The target is the energy transducer TonB from Sphingomonas.

Target sequence: PAPPAPPAPPAPPAPPTVSKAAGLRGNPGQYFGPDAYPPSAQREGAEGRVSAKLSIGTDGRVTDCSILSSSGNRALDDATCRISKARVRFTPAQDAAGNPIASSYTLNIRWQLPQE

Starting binder sequence: DTALERARRLRRRFARELRRFRRQIPRDARRARRLLRRLRRLVRSALDSFQAALAAGEAGDADLQAEIFSLFIHLDWFLERQRQ

Structure prediction before any mutation:
Amino acid sequence: PAPPAPPAPPAPPAPPTVSKAAGLRGNPGQYFGPDAYPPSAQREGAEGRVSAKLSIGTDGRVTDCSILSSSGNRALDDATCRISKARVRFTPAQDAAGNPIASSYTLNIRWQLPQE
Amino acid sequence: DTALERARRLRRRFARELRRFRRQIPRDARRARRLLRRLRRLVRSALDSFQAALAAGEAGDADLQAEIFSLFIHLDWFLERQRQ
């Protein structure tokens, strides 16, 4: 008789349940101050709102950034993601046991040139 | 009252207080710093309420978040200029 088939592999584990959402550390002025304005956008007088989805790792760092809604200016969109990945930090999301888990955060930034 | 509604209310209060400050900037540096610290507390409270709404799973308000962030950025710029 043929040998029995091997057992099926176990199902993949369920994703963790988020008990506490990720929280932005610090304040937006630390990251998106006047020195962060892209020079090309500043020269053009470009302004606009960016909506970006950030992937937040278990260490509170941004691991990925996707533009959900463009400002209409590529330099402003690119700067939003570059600064988010390089400089922005979060308190990571937690499961019910308090363990840090990966999560996402929707960031909305209005790029405005300073007024007098 | 939801956390998001509280954030909106605090943002409106900040706008009123900022308009008053702009109309009548105190010459006394101690009074000016006290009013600016009050403004910073208001926008911090709005940010905290907005973050609490997200933690509770309420749908975010993209316009409100962008406005609160912009207020922080511009207030920090204003405070930096006043440190001279």

All structures and effects on binding described here are computed predictions, not measurements.

When L to W at position 47 and F to W at position 72 are introduced, the predicted complex is tighter. In the binder's second helix, L47 has no steady contact, whereas W47 packs against target L24 and P28 and hydrogen bonds to the G26 backbone. Binder W72, in the third helix, meets target N27 and P28 just as F72 does. The new contacts suggest that W47 matters more, though neither mutation is isolated. This variant becomes the reference, the design that further mutations build on.

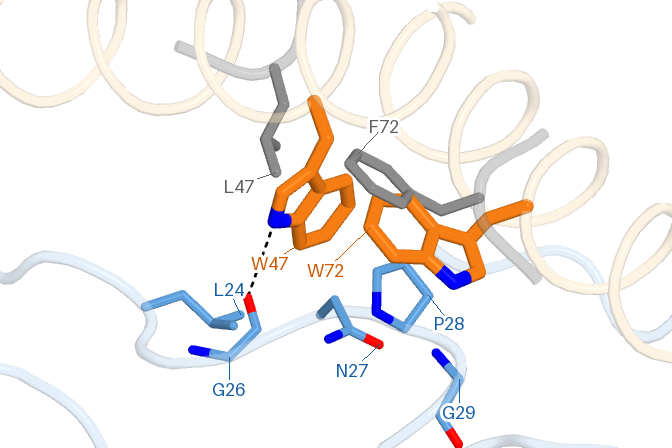
L to W at 47 and F to W at 72 near target L24, G26, N27 and P28, with old side chains gray, new ones orange and target residues blue. In every panel, a dashed line is a polar contact in that particular model; a bond that most other predictions lack is treated as absent in the text.

I to K at position 25 with Q to E at position 65 likely gives a poorer binder than the reference. Binder position 25 makes no steady contact either way. Binder Q65 hydrogen bonds to target Y105 and N108, including the N108 backbone, and E65 loses that backbone bond. Both mutations are dropped.

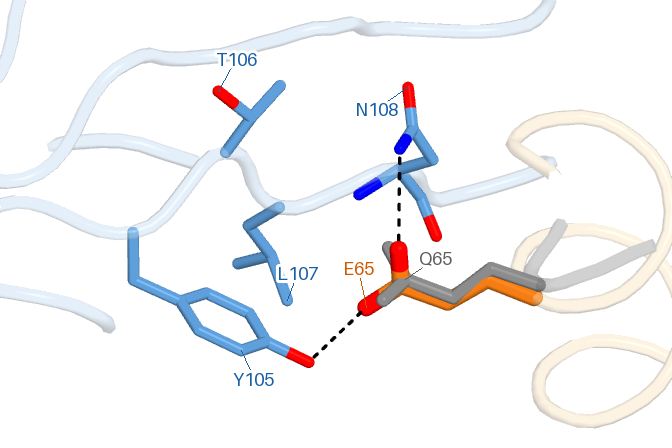
Q to E at 65 beside target Y105 to N108.

The predicted effect of Q to E at position 65 alone is detrimental. This time E65 keeps the glutamine's contacts, while other binder contacts shift, with F69 leaving target R110 and I73 leaving P28. The cause is unclear, but a charged carboxylate may suit this target strand less than an amide, which can both donate and accept hydrogen bonds. Q65 stays.

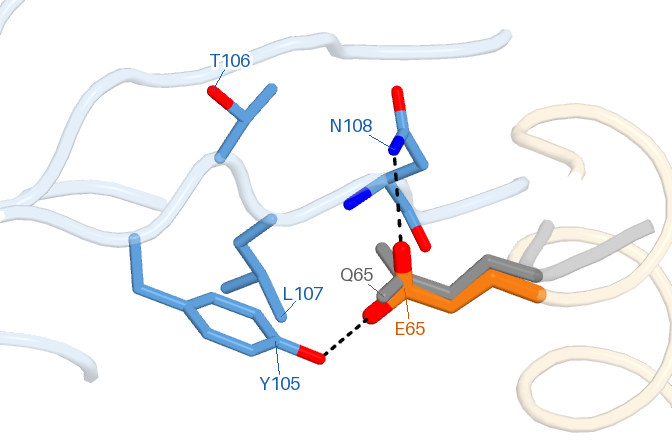
Q to E at 65 with target Y105, T106, L107 and N108.

Together, W to P at position 47, Q to F at position 51 and L to A at position 54 greatly weaken predicted binding. No reliable complex emerges. The mutations remove the binder's W47 ring and the Q51 and L54 side chains that meet target Y105, and proline may also distort the helix. Their shares cannot be separated, and none is kept.

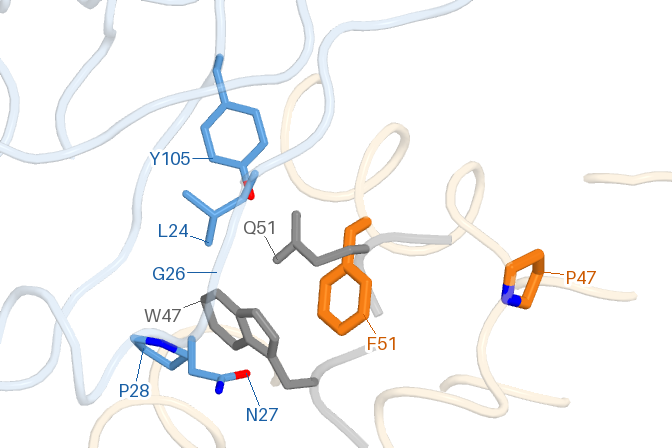
W to P at 47 and Q to F at 51 near target L24, G26, P28 and Y105.

H to Q at position 74 appears to improve binding in the model. In the reference, binder H74 has no steady partner, whereas Q74 hydrogen bonds to the backbone of target L113 and Q115. A flexible amide plausibly reaches the backbone of this loop more easily than a histidine ring does. The variant becomes the reference.

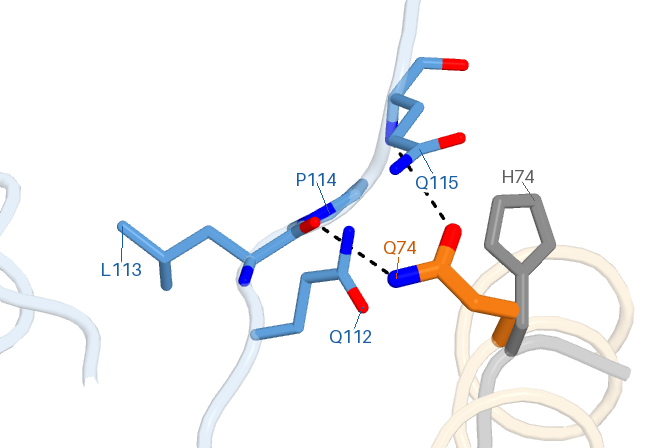
H to Q at 74 beside target Q112 to Q115.

With R to T at position 22, Q to T at position 65 and E to W at position 80, the predicted complex is far weaker. The binder cannot be placed with confidence. In the reference, its R22 reaches target Q115, Q65 bonds to Y105 and N108, and E80 rests on P34. Threonine may be too short for either of the first two roles, but no mutation is isolated and all are discarded.

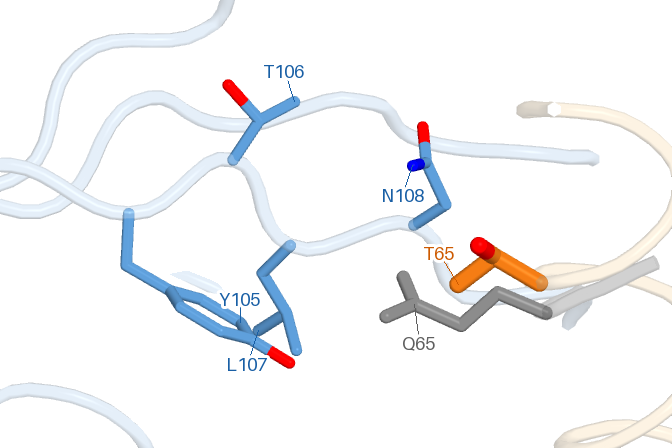
Q to T at 65 next to target Y105 to N108.

Q to K at position 51, W to F at position 77 and E to D at position 80 likely make a much poorer binder. Its placement becomes uncertain. Binder W77 lies against target P34, Y37 and P114 and hydrogen bonds to the Q112 backbone, a bond that a phenylalanine ring cannot form. The Q51 bond to target Y105 and the E80 contact with P34 are also at stake. The reference stands.

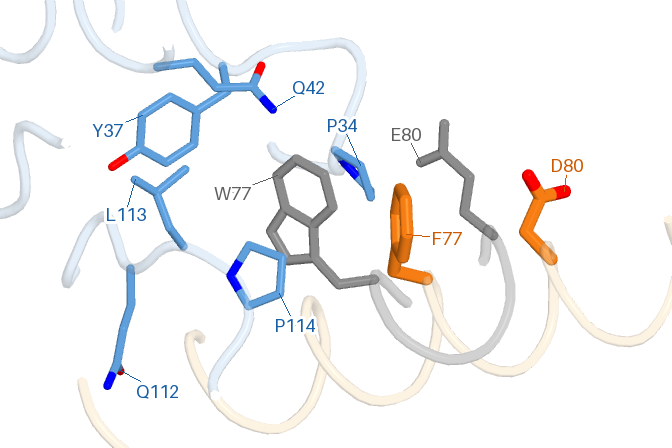
W to F at 77 and E to D at 80, laid onto the earlier design's pose, near target P34, Y37, Q112 and P114.

The computed effect of R to W at position 22, D to E at position 63 and S to A at position 70 is strongly detrimental. The model finds no convincing arrangement. In the reference, binder R22 bonds to the target Q115 backbone, D63 forms a salt bridge with R49, and S70 bonds to Q112. Alanine lacks the hydroxyl and glutamate changes the acid's reach, so several polar links may suffer at once. None of these mutations is retained.

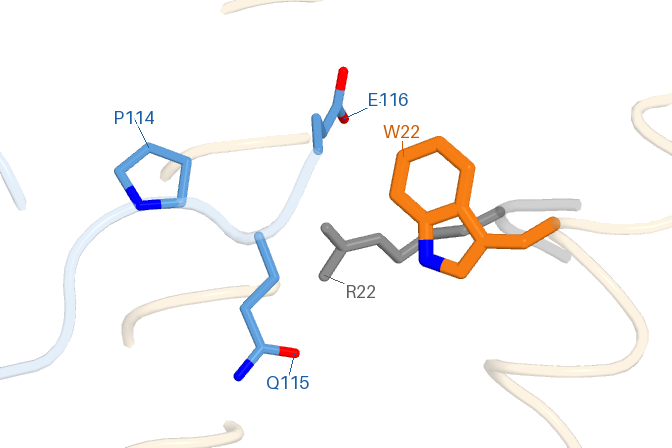
R to W at 22, laid onto the earlier design's pose, by target P114, Q115 and E116.

R to N at position 44 weakens predicted binding. Neither side chain contacts the target steadily from this spot in the second helix, and binder Q51 even gains a hydrogen bond to the target L24 backbone. The contacts do not explain the loss, and the reference is unchanged.

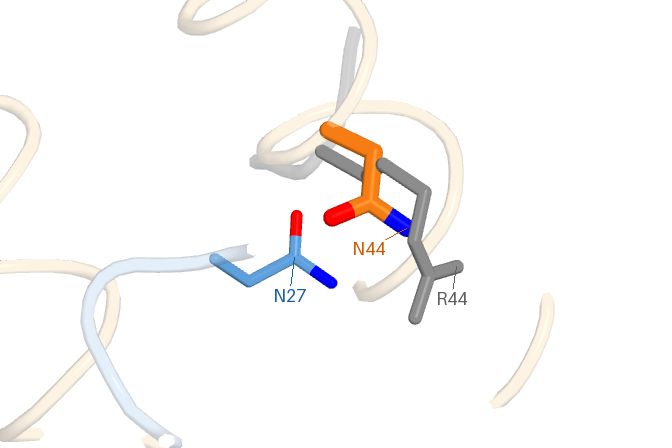
R to N at 44 near target N27.

Combining W to P at position 47, A to P at position 62 and W to F at position 72 appears to impair modelled binding severely. No dependable binding mode remains. Binder W47 and A62 otherwise pack on target L24 and P28 and on N108, respectively, and prolines here could disturb both contacting helices, since proline has no backbone NH. Little can be inferred about F72, and the variant is set aside.

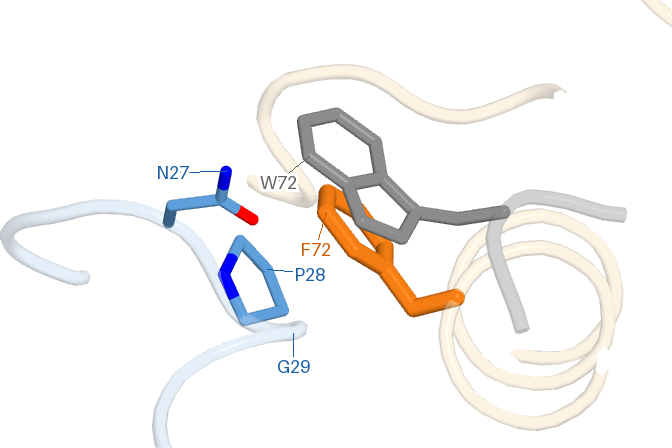
W to F at 72 against target N27, P28 and G29.

When W to F at position 72, D to N at position 76 and L to E at position 79 are introduced, the modelled complex is tighter. Binder F72, the starting residue, still covers target N27 and P28 and adds G29. Binder D76 only packs on target P34, whereas N76 also touches G33 and hydrogen bonds to the backbone of G29 and F32. Unlike aspartate, asparagine can donate to backbone carbonyls, a plausible but unisolated source of the gain. Position 79 has no steady contact. All three mutations enter the reference.

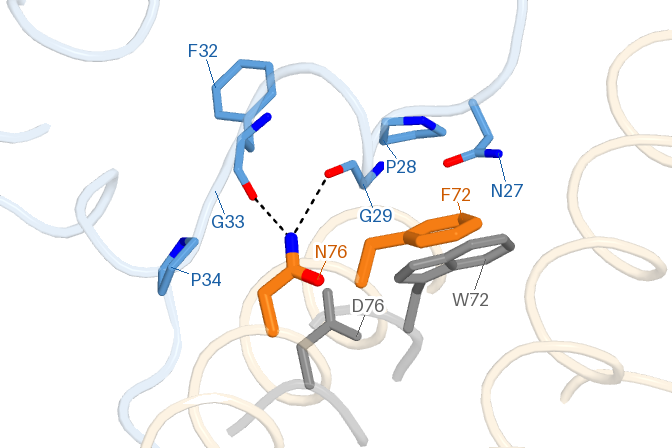
D to N at 76 and W to F at 72 along target N27, P28, G29, F32, G33 and P34.

W to P at position 47 with N to F at position 76 likely yields a far poorer binder. P47 loses the tryptophan's whole hold on target L24, G26, N27 and P28. Binder F76 packs on target G29, G33 and P34 but cannot make the amide's hydrogen bonds. Either loss could matter, and W47 and N76 remain.

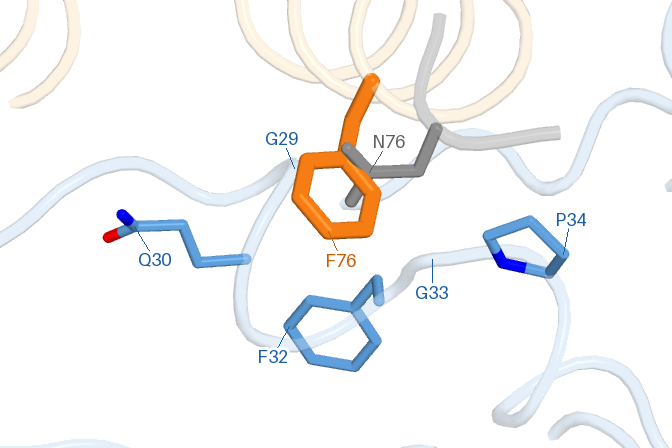
N to F at 76 beside target G29, Q30, F32, G33 and P34.

The predicted effect of Q to G at position 65 is detrimental. Glycine only grazes target N108, giving up the hydrogen bonds to it and to Y105, and binder A62 and A66 lose touch with target R49. The missing amide is a likely cause, perhaps along with glycine's tendency to loosen helices. The mutation is not adopted.

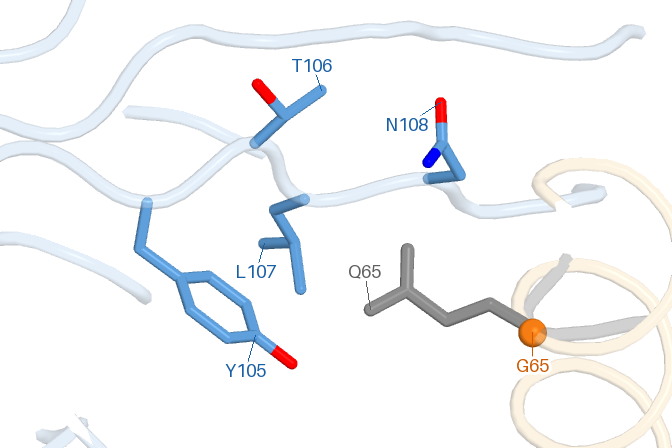
Q to G at 65 facing target Y105 to N108.

A to D at position 66 is expected to weaken binding. Binder A66 nestles against target R49, N108, I109 and R110. D66 gains a salt bridge with R49 but loses the backbone bond to N108, while binder E67 loses its salt bridge with target R110 and S70 its bond to Q112. The site seems too snug for a larger side chain, even one of complementary charge, so A66 stays.

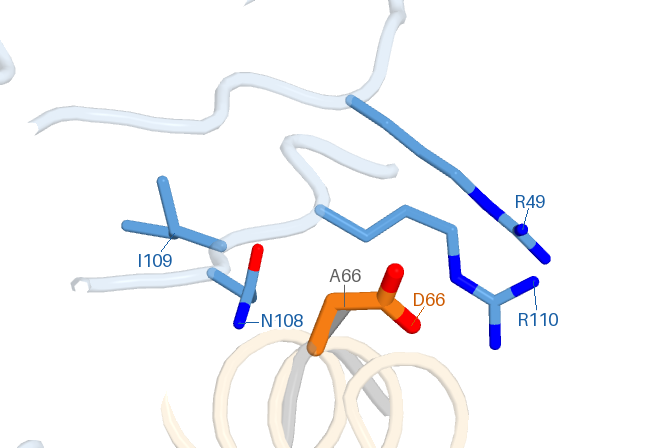
A to D at 66 among target R49, N108, I109 and R110.

Q to A at position 65, A to N at position 66 and F to L at position 69 appear to impair predicted binding greatly. The binder no longer docks convincingly. The variant removes the Q65 amide, enlarges position 66 and takes away the F69 ring from a hydrophobic patch of target P28, F32, L107 and I109. Any of these could contribute, and none is carried forward.

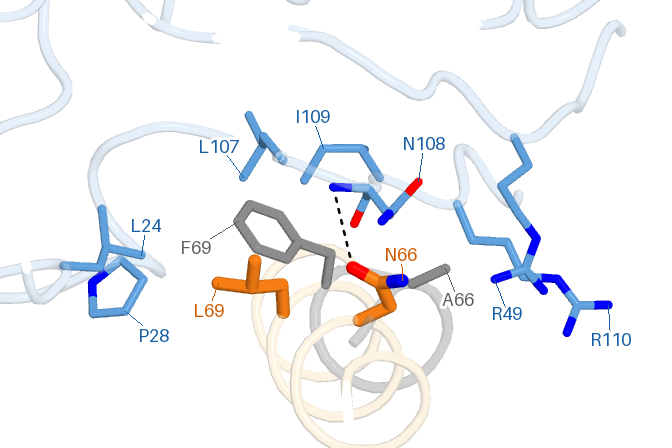
A to N at 66 and F to L at 69 near target P28, R49 and L107 to R110.

With L to M at position 4, I to K at position 25 and R to N at position 44, the predicted complex is tighter. Binder position 4 has no steady contact, K25 only brushes target E116, and N44, like R44 here, skims target N27. The contacts offer no clear explanation, especially as N44 alone fares worse in an earlier reference. The variant becomes the reference.

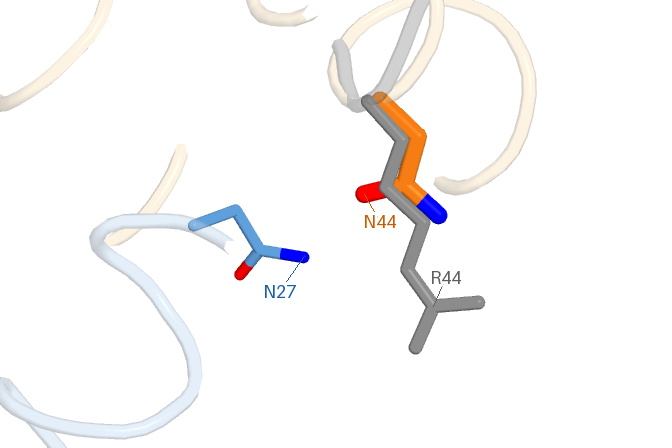
R to N at 44 with target N27.

Q to W at position 65, E to Y at position 67 and E to Y at position 80 likely produce a much poorer binder. Binder W65 packs on target Y105, L107 and N108, but of the glutamine's hydrogen bonds keeps only that to the N108 backbone. Y67 forfeits the salt bridge with target R110, while Y80 rests on P34 as E80 does. Aromatic bulk seems not to make up for the lost polar contacts, and the reference is kept.

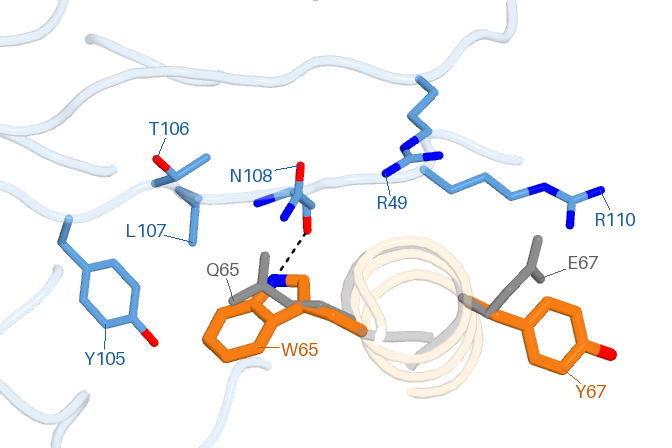
Q to W at 65 and E to Y at 67 by target R49, Y105, N108 and R110.

The best design carries M4, K25, N44, W47, Q74, N76 and E79, with position 72 back at F. It is predicted to bind far better than the starting design, with a confidently modelled interface.

Final binder sequence: DTAMERARRLRRRFARELRRFRRQKPRDARRARRLLRRLRRLVNSAWDSFQAALAAGEAGDADLQAEIFSLFIQLNWFEERQRQ

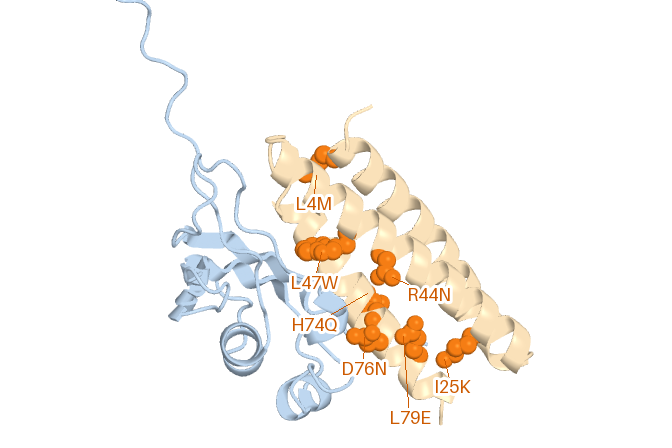
The whole final complex, with the target pale blue, the binder pale orange and side chains that differ from the start as orange spheres.

Against this target, the predictions favor aromatic side chains on the hydrophobic surfaces: binder W47 and F72 around target P28, F69 on the patch formed by P28, F32, L107 and I109, and W77 on P114. They favor neutral amides where the target offers hydrogen bonding partners: binder Q65 at target Y105 and N108, Q74 along the loop from Q112 to Q115, and N76 at the backbone of G29 and F32. A small alanine suits binder position 66, flanked by the acids D63 and E67, which pair with target R49 and R110. Binder R22, Q51 and S70 add hydrogen bonds. The evidence is most direct for positions 65, 66 and 74, which are each mutated alone.

The predictions argue against prolines in the contacting helices, replacing Q65, crowding position 66, and trading well-placed hydrogen bonds or salt bridges for bulk.